Client: What does this antibody Fv recognise in ZapA, a cell division protein from Natranaerobius, and how does it sit?

Target: MGVKGVARLRSDRRHRIEVNIFGEEYTLKSSSNPEHMKKVASVVDETMNKIAESKPRISLHQIAVLAALNLADEYLKLEDEHTDLLEMLDEKGETDKGDN

Starting design: VH: DVQLQESGPSLVKPSQTLSLTCSVTGDYIGYGAWSWIRKFPGNRLEYMGYVNQSGSAYYNPSLKSRISITRDTSKNQYYLDLNSVTTEDTATYYCANYIGSYWGQGTLVTVSA VL: DIVLTQSPATLSVTPGNSVSLSCRASQSVDRGLHWYQQKSHESPRLLIKYRNRRASGIPSRFRGRGRGTRFRLSINSVETEDFGMYFCQQNWDKPFTFGGGTKLEIK

Predicted complex (target, then binder):
Amino acid sequence: MGVKGVARLRSDRRHRIEVNIFGEEYTLKSSSNPEHMKKVASVVDETMNKIAESKPRISLHQIAVLAALNLADEYLKLEDEHTDLLEMLDEKGETDKGDN
Amino acid sequence: DVQLQESGPSLVKPSQTLSLTCSVTGDYIGYGAWSWIRKFPGNRLEYMGYVNQSGSAYYNPSLKSRISITRDTSKNQYYLDLNSVTTEDTATYYCANYIGSYWGQGTLVTVSA
Amino acid sequence: DIVLTQSPATLSVTPGNSVSLSCRASQSVDRGLHWYQQKSHESPRLLIKYRNRRASGIPSRFRGRGRGTRFRLSINSVETEDFGMYFCQQNWDKPFTFGGGTKLEIK
């Protein structure tokens, strides 16, 4: 499996962080907070667990690709919602604490 | 339908090696990771370790390198070996997939002179 | 090692009533807290994965919540088949650990 190993992230100062994802160990180098990177890995693990529960007899590679697709889908949905919210705030231009 | 079943001796003498087999049907053990968990008298559960998809194993440090978890994908089986057992290793032993959605029925192993 | 402390140790309930079981972690496990049920002479059964996701086939009367160090499992309108042991388990840090269990019994 080719994903087990040192991953290089763009960074001025890097931390060496060991994470476990779906039973596989990875060593990451990242400028991000180590606790944050552990949470990122945990989200990936959670997504992979959900997929594996519904789909026996698929490989780790297939589970990982499906997990990436699920996360990308959630990202795009949140990006759209964020854009919509920003447009709403620009249109209103002020805080409204009184219910209408 | 995924099924796991433990097999092996129910009685082991102190200082011997406890060896168990988990037979899996309905899934391929070459995919994913596969675990051993034991339950002591008094309802205490211990996560013993797993063998992952790459064939590497993780072991609970409490087992002090007495433990080995291996697999044979051609037989769709994986194995637990626990060396130098004592009466404190008396427990019900379970095999389970890594995510915990499928469990064997468990096998009671008694360590007694 | 992360210690998971479950309370109460025993919970007596009349079927039809609702209960809540507690699991406290000695340090944060973020979302990495899971719940298992084990009835007499049976294997553990996964109920809840990652604090609040019901496993396949688990009835909606089982609900989990929490994050960090404090977690709860709720069972609304307890049914007779629900009696048995309940364990929490964490996979945030190795070694993975279980709580000591809560026994749910008929009152």
């Amino acid at each position: 499996m080719g994903v087990k190993g040192v991953a290089r992230l763009r960074s001025d100062r890097r931390h060496r962080i060991e994470v476990n994802i779906f039973g596989e160990e990875y060593t990451l180098k990242s400028s991000s907070n180590p606790e944050h990177m552990k949470k990122v890995a945990s989200v990936v693990d959670e997504t992979m667990n959900k997929i594996a529960e519904s789909k026996p007899r698929i490989s780790l590679h297939q589970i990982a690709v499906l997990a990436a697709l699920n996360l990308a889908d959630e990202y795009l949905k949140l990006e759209d919602e964020h854009t919509d919210l920003l447009e709403m705030l620009d249109e209103k231009g002020e805080t409204d604490k009184g219910d209408n | 339908d995924v099924q796991l079943q433990e097999s092996g001796p129910s009685l082991v003498k102190p200082s011997q090696t406890l060896s168990l087999t988990c037979s899996v049907t309905g899934d391929y053990i070459g995919y994913g990771a596969w675990s051993w968990i034991r339950k002591f008298p008094g309802n205490r559960l211990e996560y013993m370790g797993y063998v992952n998809q790459s064939g590497s194993a993780y072991y609970n440090p409490s087992l002090k390198s007495r433990i080995s978890i291996t697999r044979d994908t051609s037989k769709n089986q994986y194995y637990l070996d626990l060396n130098s057992v004592t009466t404190e290793d008396t427990a019900t032993y379970y095999c389970a997939n890594y995510i915990g959605s499928y469990w064997g029925q468990g096998t009671l192993v008694t360590v007694s002179a | 090692d992360i210690v998971l402390t479950q309370s109460p140790a025993t919970l007596s309930v009349t079927p039809g009533n609702s209960v809540s079981l507690s699991c406290r972690a000695s340090q944060s496990v973020d979302r990495g807290l899971h719940w298992y049920q084990q009835k007499s002479h049976e294997s553990p059964r996964l109920l809840i994965k990652y604090r609040n996701r019901r496993a396949s086939g688990i009835p909606s009367r089982f609900r989990g919540r929490g994050r960090g160090t404090r977690f709860r499992l709720s069972i609304n309108s307890v049914e007779t088949e629900d009696f048995g042991m309940y364990f929490c388990q964490q996979n945030w840090d190795k070694p993975f650990t279980f709580g000591g269990g809560t026994k749910l019994e008929i009152k």

Consultant: All structures and binding outcomes here are computed, not measured. Numbering is sequential along each chain; antibody residues are marked VH or VL, and unmarked ones are the target's.

VH covers the strand and turn from N20 to E24 and reaches the loop around R57. VL lies along the helix running from K38 to E53. Each variant is compared with the template, the best design so far, which is initially this one.

Client: What does VH Y50D+I99R do?

Consultant: VH Y50 hydrogen-bonds to N20 and the G23 backbone, while VH I99 rests against F22, N49, A52 and E53. The variant ranks far worse, with no reliable docking. Both mutations put charge where uncharged side chains fit snugly, and either could be responsible.

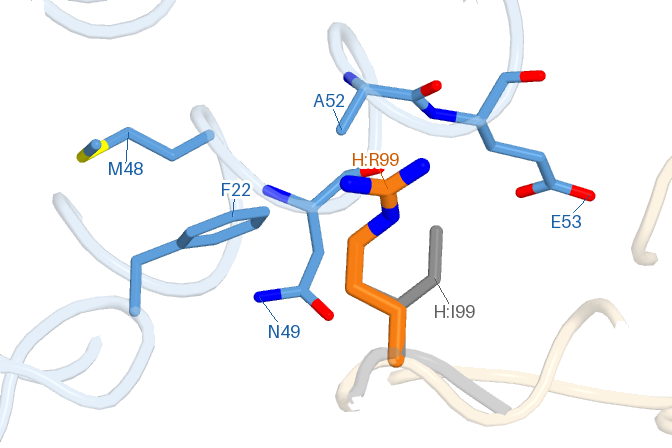
VH I99R overlaid on the template's pose near F22, N49, A52 and E53, with the old side chain gray, the new orange and target residues blue. Throughout, dashed lines are the polar contacts of just the one model drawn; a bond that most other predictions lack is treated as absent in the text.

Client: And VH Y28R+Y98V with VL K94P+F96Y?

Consultant: VH Y98, in CDR-H3, covers F22 and hydrogen-bonds to N20 and G23. VL K94 pairs with E25, while VH Y28 and VL F96 only graze the target. Binding is predicted to be severely impaired, and the pose is uncertain. Valine lacks tyrosine's reach and hydroxyl, and proline cannot make a salt bridge, so both are suspects.

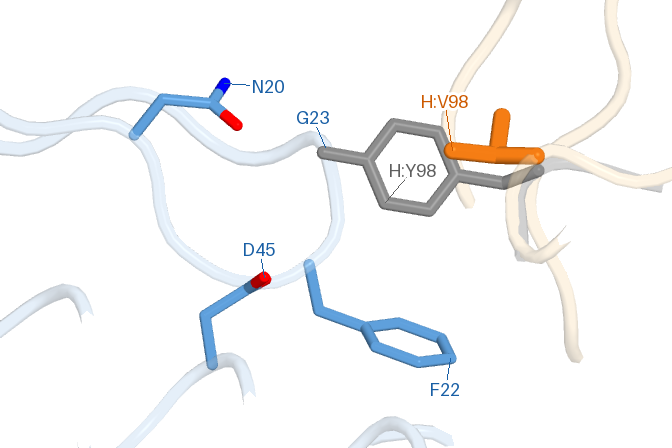
VH Y98V overlaid on the template's pose near N20, F22 and G23.

Client: How about VH Y28F+Y31F with VL D30S+Y50G?

Consultant: VH Y28 skims R57, VH Y31 lies along R57 to S59, and VL D30 touches K39. VL Y50 hydrogen-bonds to D45 and leans on E46 and N49. This ranks much worse, without a dependable pose. Removing the whole VL Y50 side chain plausibly leaves a gap against the helix.

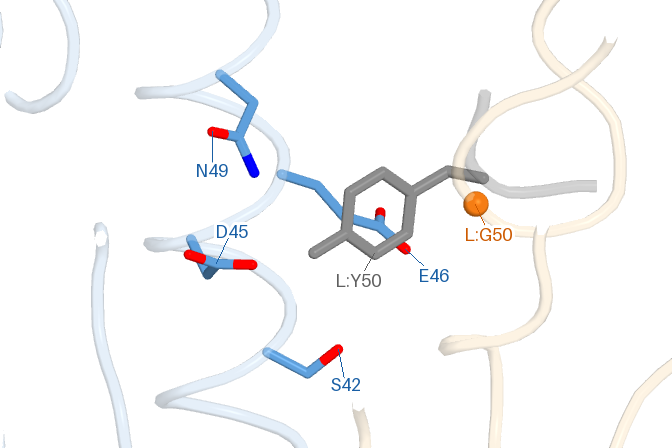
VL Y50G beside D45, E46 and N49.

Client: What of VH G26L+Y28I+S54N with VL D30G?

Consultant: VH G26 and Y28 brush R57, VH S54 hydrogen-bonds to E24 through both backbone and side chain, and VL D30 meets K39. Affinity is expected to fall sharply, and no clear placement emerges. Disturbing the E24 bonds or reshaping CDR-H1 could matter, but the contacts don't settle it.

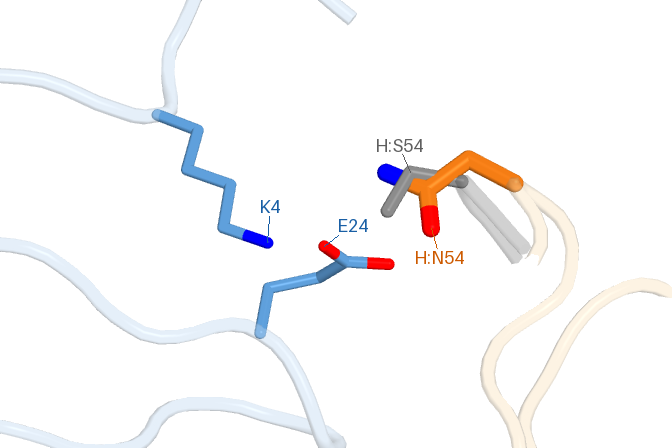
VH S54N overlaid on the template's pose near K4 and E24.

Client: Take VH G26E+Y31N+Y98E with VL D93R.

Consultant: VH G26 and Y31 face the R57 loop, VH Y98 holds the F22 turn, and VL D93 forms a salt bridge with K38. The variant ranks far worse and has no trustworthy pose. Glutamate probably suits the F22 surface poorly, and arginine would face a like charge at K38.

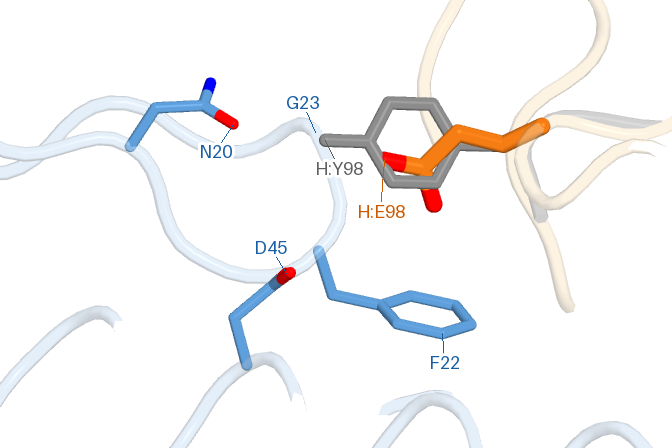
VH Y98E overlaid on the template's pose near F22, G23 and D45.

Client: And VH Y98K with VL D30N+Y50E+N91F?

Consultant: VH Y98 sits on the turn, VL D30 touches K39, and VL Y50 and N91 both hydrogen-bond to D45. The prediction is greatly impaired binding, with the docking unresolved. Two contacting tyrosines go at once, and the new glutamate may be repelled by D45 and E46.

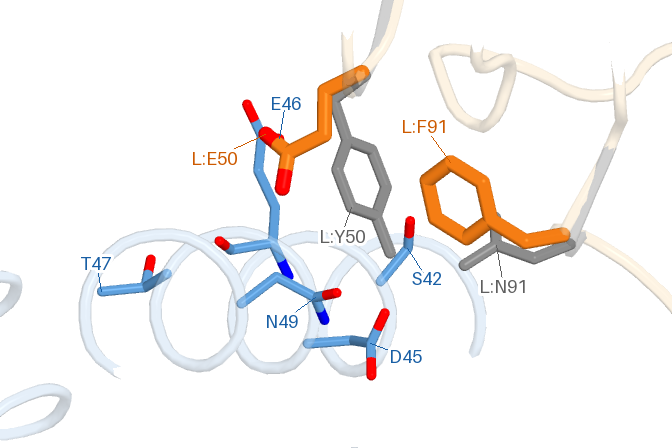
VL Y50E+N91F overlaid on the template's pose near D45, E46 and N49.

Client: What happens with VH N52K and VL Y50N+K94Y+F96Q?

Consultant: VH N52 hydrogen-bonds to G23 and E24, VL Y50 lies on the helix, VL K94 pairs with E25, and VL F96 grazes N20. This ranks far below the template, with no convincing pose. The cost may be spread over the turn, the helix and the salt bridge.

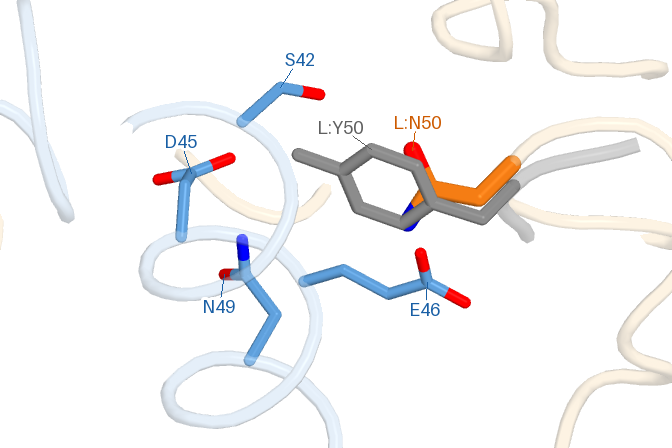
VL Y50N beside D45, E46 and N49.

Client: What about VH Y31N+G32R+A33P+Q53A?

Consultant: VH Y31 lies along R57 to S59, VH G32 and A33 hardly reach F22, and VH Q53 hydrogen-bonds to the L60 backbone and to E24. The variant ranks better and becomes the template, carrying all four mutations forward.

VH R32 now hydrogen-bonds to the backbones of A52, K55, P56 and I58. Arginine has several donors, well suited to carbonyls exposed where a helix ends. VH P33 packs against F22 and VH N31 makes a backbone bond with L60, while VH A53 keeps little contact. The arginine is an attractive explanation, but it isn't tested alone.

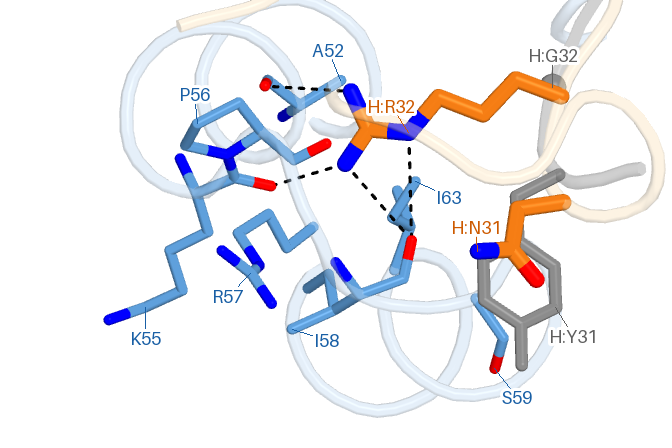
VH G32R+Y31N beside A52 and the loop from K55 to S59.

Client: From there, what does VH P33I+N52L do?

Consultant: VH P33 touches F22, and VH N52 hydrogen-bonds to the G23 backbone. A large loss of affinity is expected, and the pose becomes unreliable. Leucine's side chain cannot make that bond, and losing proline may loosen CDR-H1.

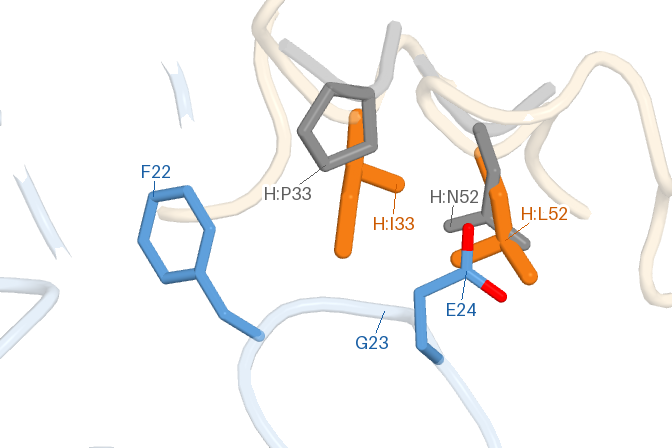
VH N52L+P33I overlaid on the template's pose near F22, G23 and E24.

Client: And VH R32P+Y50D?

Consultant: VH R32 grips the backbone at the helix end, and VH Y50 bonds to N20 and G23. This ranks far worse. The proline merely packs on F22, the aspartate finds no lasting partner, and VH N31 and P33 lose contacts too. Two hydrogen-bonding anchors have probably gone together.

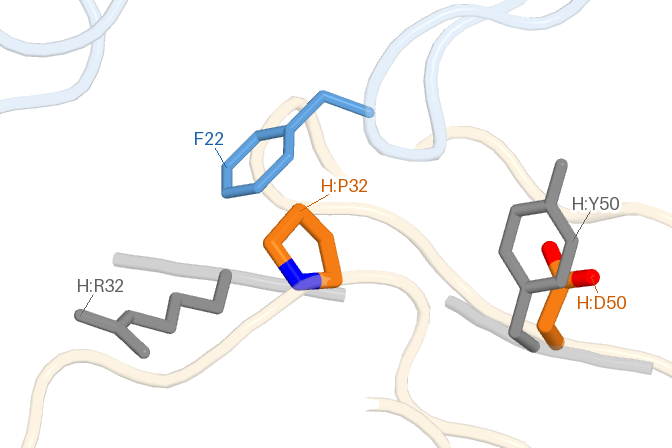
VH R32P+Y50D near F22, with the template overlaid on the variant's pose.

Client: How does VH D27S+Y50G+N52Y+I99F fare?

Consultant: VH D27 skims P56 and R57, VH Y50 and N52 hold G23, and VH I99 sits between F22 and the helix. Predicted binding is far poorer. VH Y52 gains a bond to E25 and VH F99 still touches F22 and N49, but VH S27 and G50 make no stable contact. VH Y50, N52 and Y98 no longer supply their bonds to the G23 backbone, which likely outweighs the gain.

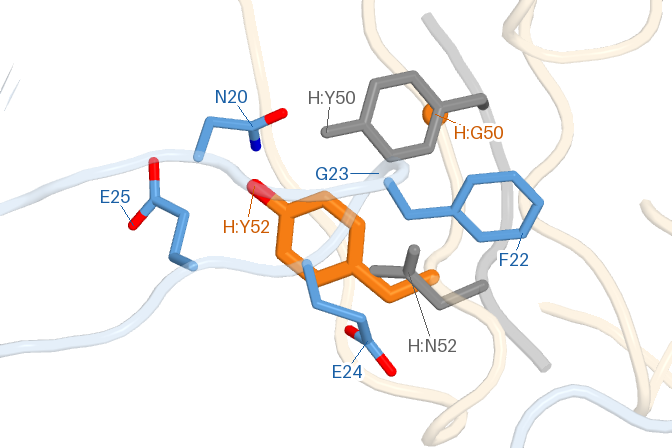
VH N52Y+Y50G beside N20 and F22 to E25.

Client: What about VH N52Q+Y98L?

Consultant: Both original residues hydrogen-bond to the G23 backbone, and VH Y98 also bonds to N20 and covers F22. The variant ranks worse. Glutamine keeps the contacts of VH N52, whereas leucine keeps only the F22 packing. That suggests the tyrosine hydroxyl matters as well as its bulk.

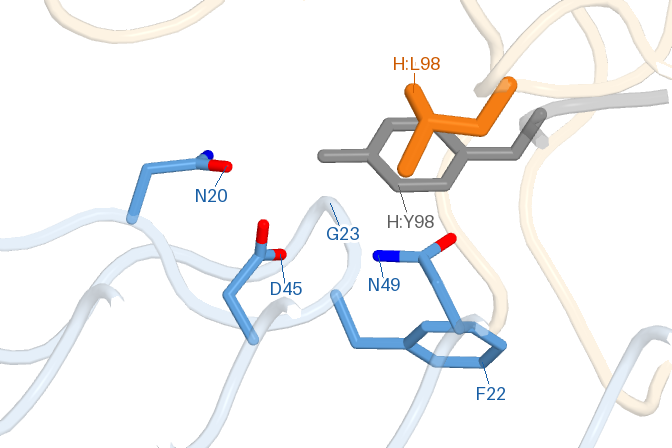
VH Y98L beside N20, F22 and G23.

Client: And VH P33Y+Y98R+I99V with VL D93G?

Consultant: All three VH residues touch F22, and VL D93 pairs with K38. The expected affinity drops steeply, with no credible docking. Rebuilding so much around F22 probably spoils the fit, and the salt bridge is removed as well.

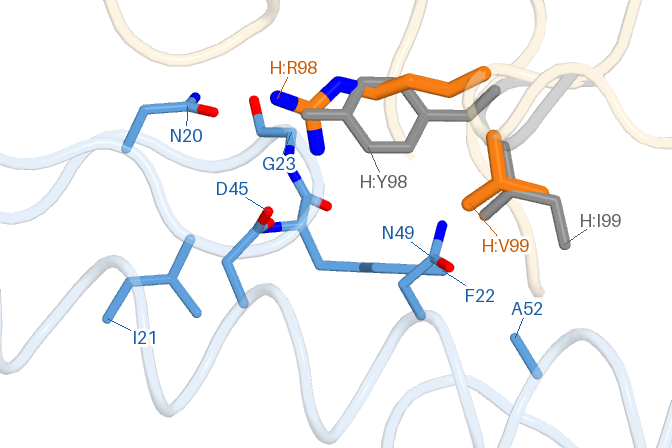
VH Y98R+I99V overlaid on the template's pose near F22, G23 and N49.

Client: What comes of VH D27N+S54V with VL R31L+Y50R?

Consultant: VH D27 brushes P56 and R57, VH S54 bonds to E24, VL R31 pairs with E46, and VL Y50 bonds to D45. This is predicted to impair binding. VL R50 takes up a salt bridge with E46, but VL L31 loses contact. VH N27 packs on P56, and VH V54 only packs on E24. One salt bridge replaces another while hydrogen bonds to E24 and D45 disappear, a likely net loss.

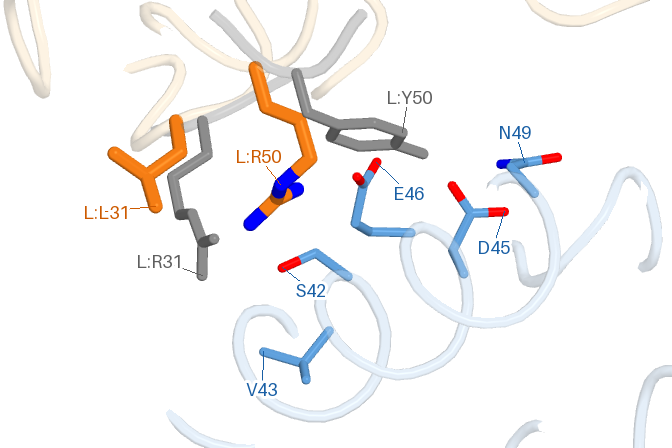
VL Y50R+R31L beside D45, E46 and N49.

Client: Consider VH I99L with VL Y50R+R53K+D93R.

Consultant: VH I99 contacts F22 and the helix, and VL Y50 bonds to D45. VL R53 bonds to N49 and pairs with E53, while VL D93 pairs with K38. The variant ranks worse. VL R50 and K53 both form salt bridges with E46, VL R93 has no partner, and VH L99 touches only N49 and E53. Piling charge onto E46 apparently doesn't repay the contacts given up.

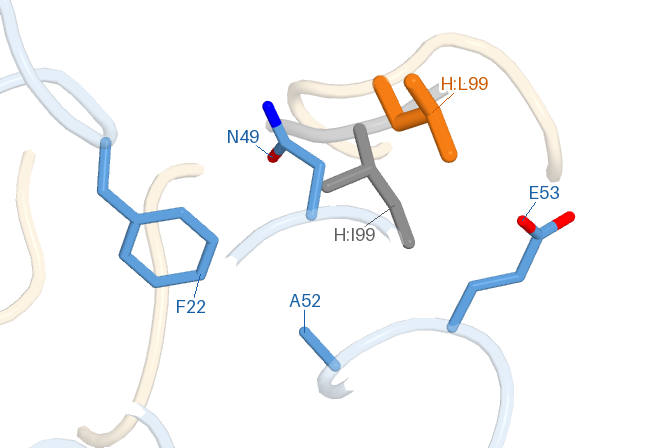
VH I99L beside F22, N49, A52 and E53.

Client: And VL R53Q+K94R?

Consultant: VL R53 contacts N49, K50 and E53, while VL K94 touches N20 and pairs with E25. This is expected to enhance affinity, so both mutations join the template. VL R94 keeps the salt bridge and adds a hydrogen bond to N20, plausibly because its broad guanidinium can serve two partners. VL Q53 bonds to E46 and removes a positive charge near K50. Either may help, even though VH I99 loses its packing on F22 and A52.

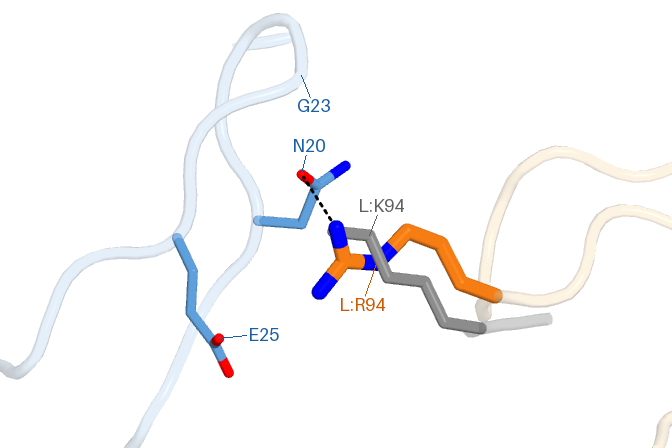
VL K94R beside N20, G23 and E25.

Client: What does VH G30A with VL N91H do?

Consultant: VH G30 has no persistent contact, and VL N91 now only grazes D45. The ranking is about the same, so the template stays. Histidine hydrogen-bonds to D45 and VH Y28 picks up R57, while the alanine stays off the target. These added contacts bring no evident benefit.

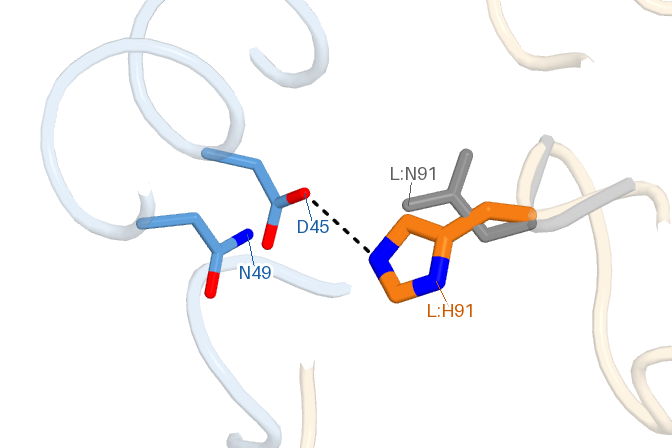
VL N91H beside D45 and N49.

Client: And VH I29V with VL N91H?

Consultant: VH I29 makes no regular target contact, and VL N91 is again at the fringe of D45. Predicted binding is essentially unchanged, and neither mutation is kept. The valine makes no contact and the D45 bond reappears, perhaps only replacing a bond that aspartate would make with water.

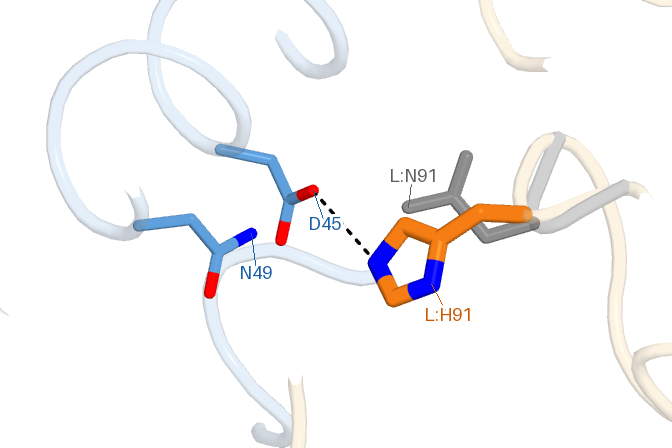
VL N91H shown with D45 and N49.

Client: Which design is best overall?

Consultant: The one with VH Y31N+G32R+A33P+Q53A and VL R53Q+K94R. It ranks far better than the start, and its modelled interface is confident.

Final design: VH: DVQLQESGPSLVKPSQTLSLTCSVTGDYIGNRPWSWIRKFPGNRLEYMGYVNASGSAYYNPSLKSRISITRDTSKNQYYLDLNSVTTEDTATYYCANYIGSYWGQGTLVTVSA VL: DIVLTQSPATLSVTPGNSVSLSCRASQSVDRGLHWYQQKSHESPRLLIKYRNQRASGIPSRFRGRGRGTRFRLSINSVETEDFGMYFCQQNWDRPFTFGGGTKLEIK

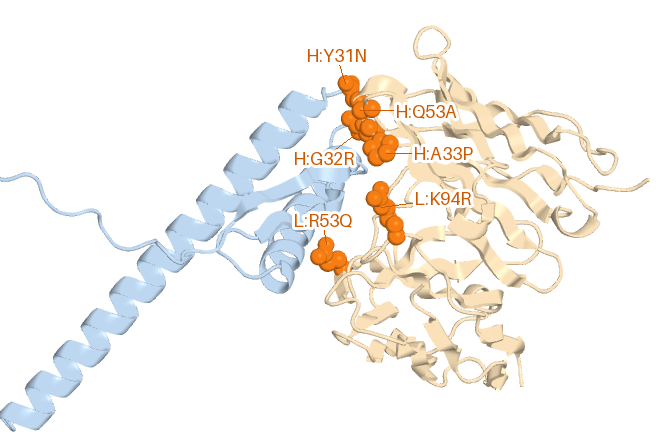
The whole final complex, with the target pale blue, the binder pale orange and side chains that differ from the start as orange spheres.

Client: So what does this target want?

Consultant: The predictions favor aromatic packing and hydrogen bonds around N20, F22 and G23, supplied by tyrosines at VH 50 and 98 and an amide at VH 52. Serines at VH 54 and 56 bond to E24. At the helix end and its loop, they favor arginine at VH 32 reaching backbone carbonyls, flanked by asparagine and proline.

Along the helix, they favor tyrosine at VL 50, with VL W92 spanning K38, K39 and S42, and VL Q53 bonding to E46. Charges work as matched pairs: VL R31 with E46, VL K49 with E53, VL D93 with K38, and VL R94 with E25.

They argue against replacing those three tyrosines, losing the G23 backbone bonds or the acid facing K38, and swapping packing for more charge at E46. Since mutations come in groups, these preferences for individual positions remain inferences.